Researcher: The target is a helix-turn-helix transcriptional regulator from Methylopumilus, possibly just one domain of it. The site spans helices and adjoining loops, mixing charged side chains with leucines.

The target sequence is: MLTKTKAFGRALKKIRLKKKLTQEDLSLEAQLARVYISELEYGKKTPSIETVFKLSRALNVRCSKLMDLTEEEFIK

The starting antibody Fv is: VH: EVQLVQSGAEVKKPGSSVKVSCKASGYSFSRLVISWVRQAPGQGLEWMGEINLIRGTTYYAQKFQGRVTITADESTSTAYMELSSLRSEDTAVYYCARAHILNPNILLYWGQGTLVTVSS VL: NFMLTQPHSVSESPGKTVTISCTRSSGSIDSNNVQWYQQRPGSAPTTVIYRGNQRLSGVPDRFSGSIDSSSNSASLTISGLKTEDEADYYCQSGESSSRVLVFGGGTKLTVL

In silico complex, binder last:
């Protein structure tokens, strides 16, 4: 069973890779530090609501999609 | 942050060509999408085309198809827009802009513009 | 292709609120694909709003965007108007499958 923070990180990494973005690409489009994106993907940091919106915009998806994928990882 | 710096103003005669440059810095050039937009004096913005360096593709607005060529030089991190068979109505400021990697309809950051004047 | 129609000009006093409309001529307006650009006299455009209501980093929160599906339009709203907001404003949309980027005709905002 994953923590909610780790579930978010796995969902984020999966959708980034499906979109064929590097962490650097996501950093550019989300206006977030690449190290921070790495920390999010590894579950070391809990994202704010603002951070979730920045990431969804950079991934060109609705915020709800990212959260739906997070819940899928969490349930596993 | 990506910065776009364009070449200087040019004066051209009707029937000639112009090639405007757009040098990108602050990110890997091969991961950018560069769009070109022009603006005639006192007029609105008009999309001309784009080069997607990730996919290696180009697209041109129908109005400019056959007259515009968009290219890039990886070694200098520079995109180019060439417009041929110039007429007086091609007098405009030409902008390059960095588009969003996943949604190139979104122009996020703009170059300073290059004035091209076509007169005899 | 489609057209985006904006009012030619709008004006309002400092401190007040103005709304600039952008109406799509054919096909449904896509709430996730409307951009707004500001162009001050003599300057390059700058991006203010993308994806209908998202502010670019550094844009003041007094700038907001919205979509009205019933009128097939988008709006840019600027509250607490400042004299520095005097500029031309362009809406823009496009279609990814056909690679069509379309700008509105632009709206000159005067702050009196």

Modeller: HC and LC mark the binder's heavy and light chains, each numbered sequentially. Every structure, and every gain, loss or unchanged result, is a computational estimate rather than a measurement.

Researcher: What does HC Y27R do in CDR-H1?

Modeller: It is predicted to weaken binding. The tyrosine hydrogen-bonds to target Glu24 and Asp25 and rests against Leu28. Arginine trades these for a salt bridge to target Glu24 and a hydrogen bond to Ser27, while other HC contacts disappear. We keep the tyrosine.

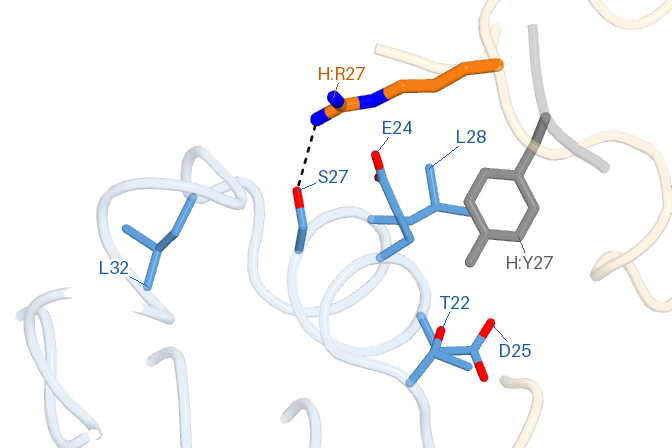
HC Y27R is shown near target Glu24, Asp25, Ser27 and Leu28, with the old side chain gray, the new one orange and target residues blue. The close-ups each come from a single predicted structure, whose polar contacts are dashed; only those that persist from model to model count as bonds in the text.

Researcher: And HC H100L, in CDR-H3?

Modeller: That design is far more likely to bind, by the model. Histidine hydrogen-bonds to the backbone of target Arg57 and Ala58, whereas leucine lies against Leu28 and Glu29. The binder shifts: HC Arg98 loses its salt bridge to target Glu29, but HC Leu102 gains a backbone hydrogen bond there. A nonpolar side chain may seat the loop better. This becomes the parent sequence.

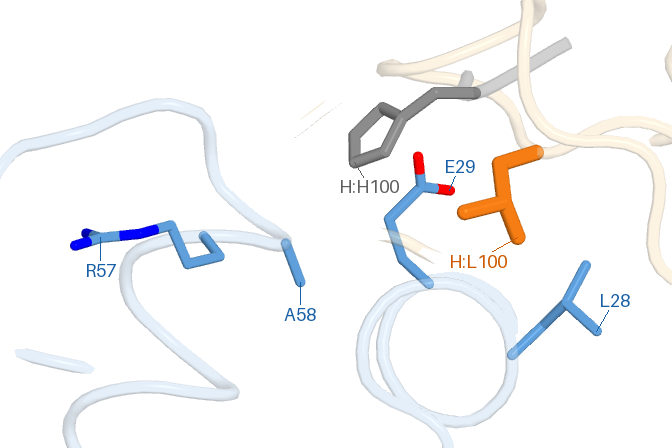
HC H100L is shown with target Leu28, Glu29, Arg57 and Ala58.

Researcher: What about LC R51H, in CDR-L2?

Modeller: Predicted binding is essentially unchanged. Both side chains lean on target Arg57. New hydrogen bonds to it, from the histidine's backbone and LC Asn53, bring no clear benefit, so the parent sequence stays.

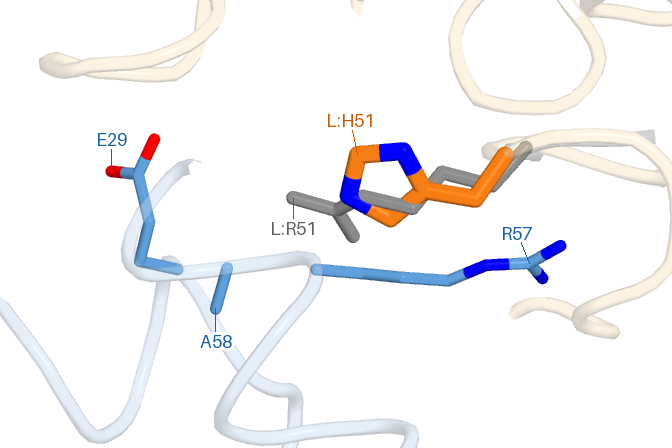
LC R51H appears beside target Glu29, Arg57 and Ala58.

Researcher: Suppose HC I101V in CDR-H3 comes with LC N32P and N33L in CDR-L1.

Modeller: Together they are predicted to weaken binding, and are dropped. The smaller valine keeps isoleucine's contacts with target Leu21 and Glu29 but misses Asp25. Proline removes LC Asn32's hydrogen bond to target Arg57, while LC position 33 has no stable contact either way. Either loss could matter.

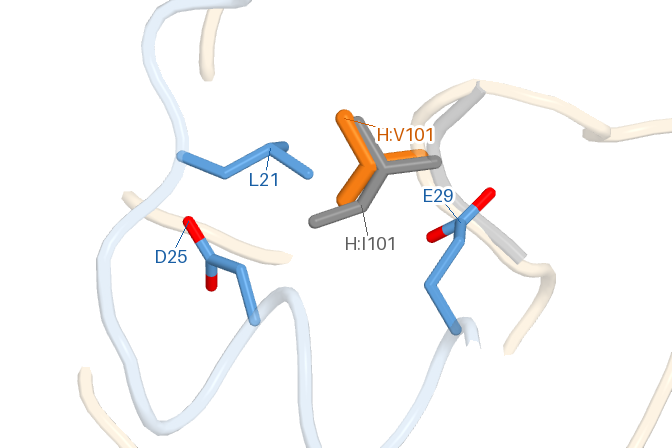
HC I101V is shown with target Leu21, Asp25 and Glu29.

Researcher: How do HC Y27K and I101N fare with LC Q54D, in CDR-L2?

Modeller: By the model, that design is much less likely to bind. Lysine loses the tyrosine's hydrogen bonds, and asparagine loses isoleucine's contact with target Asp25. LC Asp54 forms a salt bridge to target Arg57, where glutamine only grazed the surface, but that appears insufficient. No single change can be blamed, and none is kept.

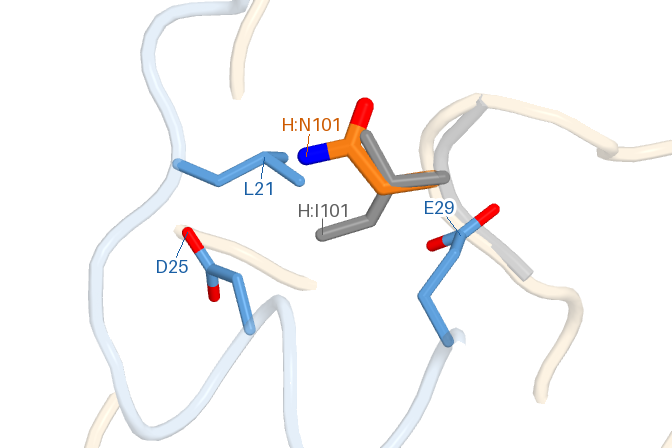
HC I101N is drawn with target Leu21, Asp25 and Glu29.

Researcher: What of HC L32H in CDR-H1, HC R55K in CDR-H2 and the framework change LC Y50F?

Modeller: They are predicted to strengthen binding, and all enter the parent sequence. Neither HC position touches the target steadily, before or after, and phenylalanine sits against target Gln31 as tyrosine did. HC Tyr109 gains a hydrogen bond to that glutamine and LC Arg51 adds contacts with target Arg57 and Ala58, although HC Tyr27 loses its hydrogen bonds. The benefit may be indirect.

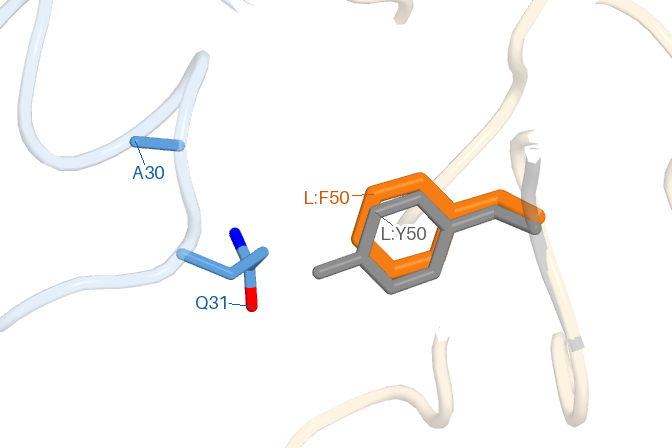
LC Y50F appears beside target Ala30 and Gln31.

Researcher: And HC R31W and R98E with LC S31R?

Modeller: This design is far less likely to bind, by the model, and is discarded. In the parent sequence, HC Arg31 of CDR-H1 pairs with target Asp25, HC Arg98 of CDR-H3 touches target Leu28, and the backbone of LC Ser31 in CDR-L1 bonds to target Arg57. The variant cannot be placed reliably, so its contacts are unknown. Removing positive charge near an acidic patch plausibly hurts.

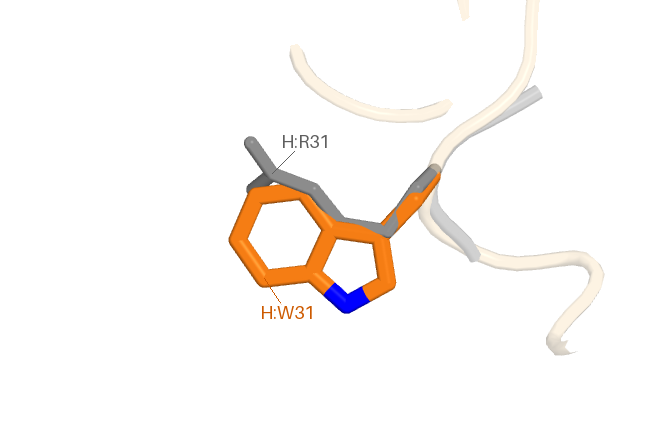
HC R31W is shown with the old binder overlaid on the new pose and no target residue near enough to draw.

Researcher: What happens with HC L100I and LC R51W?

Modeller: The pair is predicted to weaken binding sharply. Isoleucine only brushes the target, losing leucine's fit against Leu28 and Glu29. Tryptophan gives up arginine's hydrogen bonds and lies across target Ser56, Arg57, Asn60 and Val61. The binder moves, and HC Leu102 and Asn103 lose their backbone bonds to target Glu29. Altered branching or added bulk could be responsible, and neither change stays.

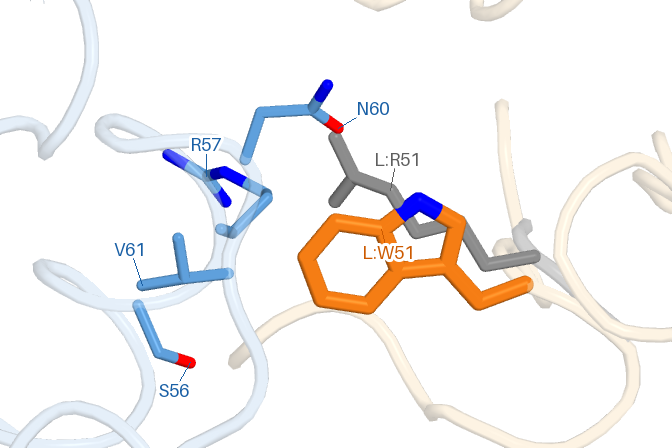
LC R51W is shown with target Ser56, Arg57, Asn60 and Val61, the old binder overlaid on the new pose.

Researcher: How about HC N103L, in CDR-H3, with LC R51L?

Modeller: Binding becomes much less likely, by the model. HC Asn103 hydrogen-bonds to target Glu29, Ala58 and Asn60, but leucine merely touches Asn60. LC Leu51 stays against target Arg57 without arginine's hydrogen bonds. This patch seems to need polar partners, and the parent sequence stands.

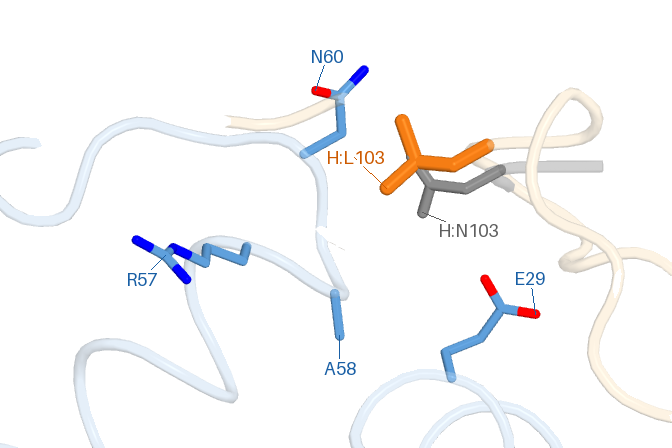
HC N103L is drawn with target Glu29, Arg57, Ala58 and Asn60.

Researcher: What if HC Y27K and LC R51H are combined?

Modeller: They are predicted to strengthen binding, giving a new parent sequence. HC Tyr27 by now only grazes target Glu24, so a lysine without steady contacts probably costs little. Histidine retains target Arg57 but loses Glu29 and Ala58, while HC Arg31 gains packing against target Asp25. These contacts don't readily explain the gain. LC R51H alone was neutral in an earlier background, which doesn't settle the credit here.

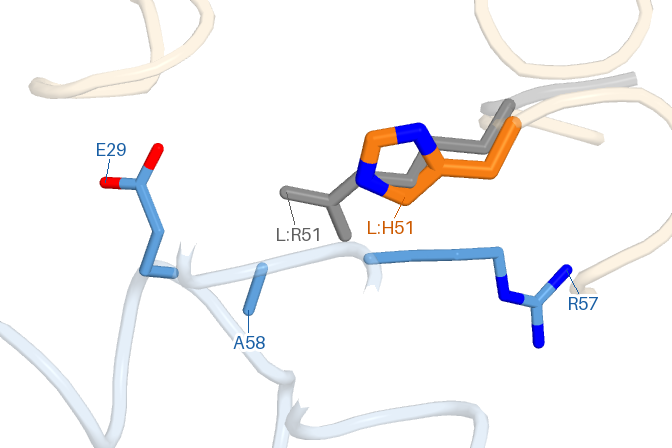
LC R51H is shown near target Glu29, Arg57 and Ala58.

Researcher: And HC L100K with L102T, both in CDR-H3?

Modeller: They are predicted to weaken binding greatly, so both leucines stay. HC Leu100 covers target Leu28 and Glu29, and HC Leu102 nestles among target Lys19, Leu21, Glu29 and Leu59. No trustworthy pose emerges for the variant, but lost nonpolar packing is a likely cause.

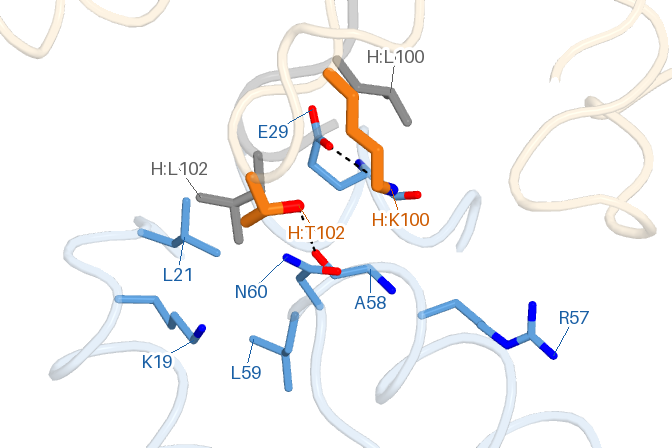
HC L102T and L100K appear with target residues including Lys19, Leu21, Glu29 and Leu59.

Researcher: What do HC R31V, A99D and L102Q do?

Modeller: By the model, they leave the design far less likely to bind, and are set aside. Its placement is too uncertain to assign contacts. Valine cannot keep the salt bridge to target Asp25, aspartate adds charge where CDR-H3's alanine skimmed target Leu28, and glutamine makes a packed position polar. Any of these might contribute.

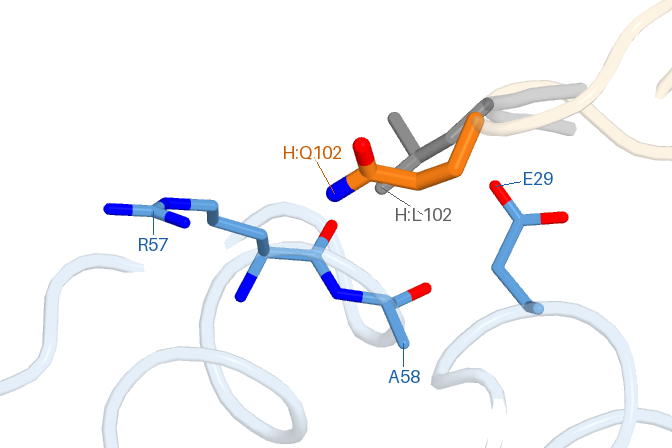
HC L102Q is shown with target Glu29, Arg57 and Ala58, the old binder overlaid on the new pose.

Researcher: How does HC N103P behave with LC Q54R?

Modeller: The combination is predicted to weaken binding and isn't kept. Proline loses asparagine's hydrogen bonds and scarcely reaches target Asn60. LC Arg54 adds a bond to the backbone of target Gln31, but loses glutamine's bond to Arg57 and sits near target Lys54, which may repel it.

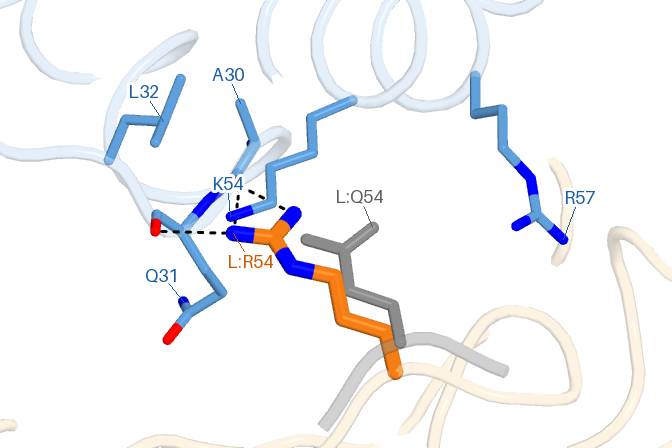
LC Q54R is drawn with target Ala30, Gln31, Lys54 and Arg57.

Researcher: And LC N32Y alone?

Modeller: It is about as likely to bind as the parent sequence, by the model. Tyrosine rests on target Arg57 as asparagine does, and LC His51 and Asn53 lose hydrogen bonds to that residue at no evident cost. Asparagine stays.

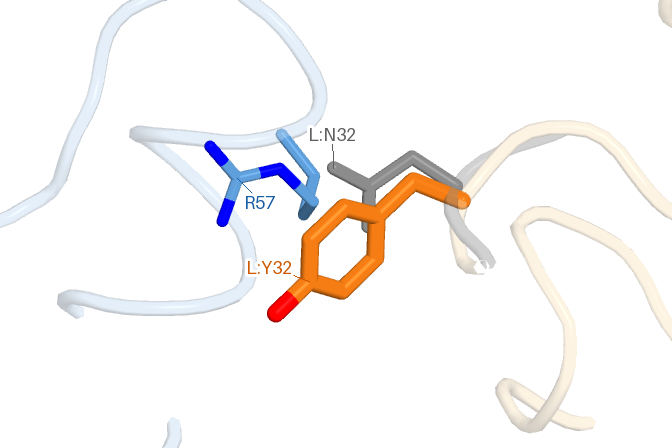
LC N32Y appears beside target Arg57.

Researcher: What about LC F50W with Q54D?

Modeller: Those changes are predicted to weaken binding, so neither is adopted. Tryptophan extends the ring's contact from target Gln31 to Glu29 and Ala30. Aspartate forms a salt bridge with target Arg57, but loses glutamine's contacts with Ala30 and Lys54 and approaches target Glu50. Repulsion or crowding may outweigh the added contacts.

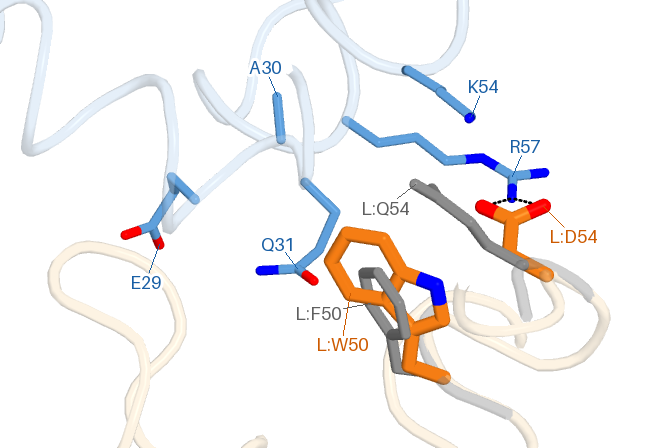
LC Q54D and F50W are shown with target Glu29, Ala30, Gln31, Lys54 and Arg57.

Researcher: Which design comes out best overall?

Modeller: The one carrying HC Y27K, L32H, R55K and H100L with LC Y50F and R51H. By the model, it is far more likely to bind than the start, and its interface is confidently predicted.

Its sequence is: VH: EVQLVQSGAEVKKPGSSVKVSCKASGKSFSRHVISWVRQAPGQGLEWMGEINLIKGTTYYAQKFQGRVTITADESTSTAYMELSSLRSEDTAVYYCARALILNPNILLYWGQGTLVTVSS VL: NFMLTQPHSVSESPGKTVTISCTRSSGSIDSNNVQWYQQRPGSAPTTVIFHGNQRLSGVPDRFSGSIDSSSNSASLTISGLKTEDEADYYCQSGESSSRVLVFGGGTKLTVL

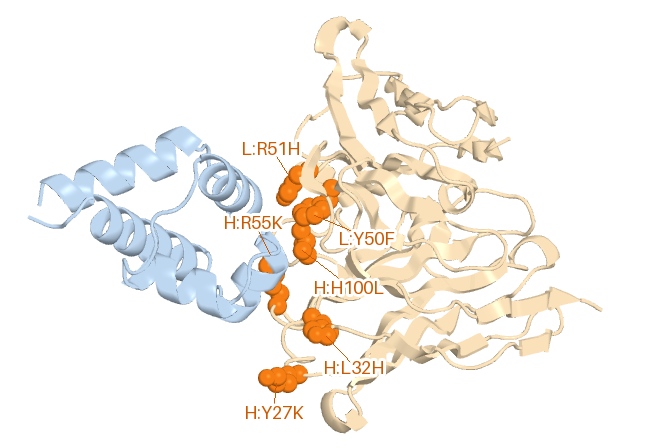
The whole final complex is shown with the target pale blue, the binder pale orange and side chains differing from the start as orange spheres.

Researcher: So what does this target want from a binder?

Modeller: The predictions favor a CDR-H3 that hydrogen-bonds through its backbone to target Glu29 and covers the surrounding leucines with nonpolar side chains. HC Leu100 has the clearest support, from a single change. Combined changes suggest keeping hydrophobic HC Ile101 and Leu102, polar HC Asn103, and positive HC Arg31 opposite target Asp25. They also favor aromatic LC Phe50 against target Gln31, with LC His51 and neutral Gln54 beside target Arg57.

Designs fare worse with polar replacements for the CDR-H3 leucines, tryptophan at LC 50 or 51, or either charge at LC 54, though each comes with other changes. An added salt bridge or a broader contact is not enough to ensure stronger predicted binding.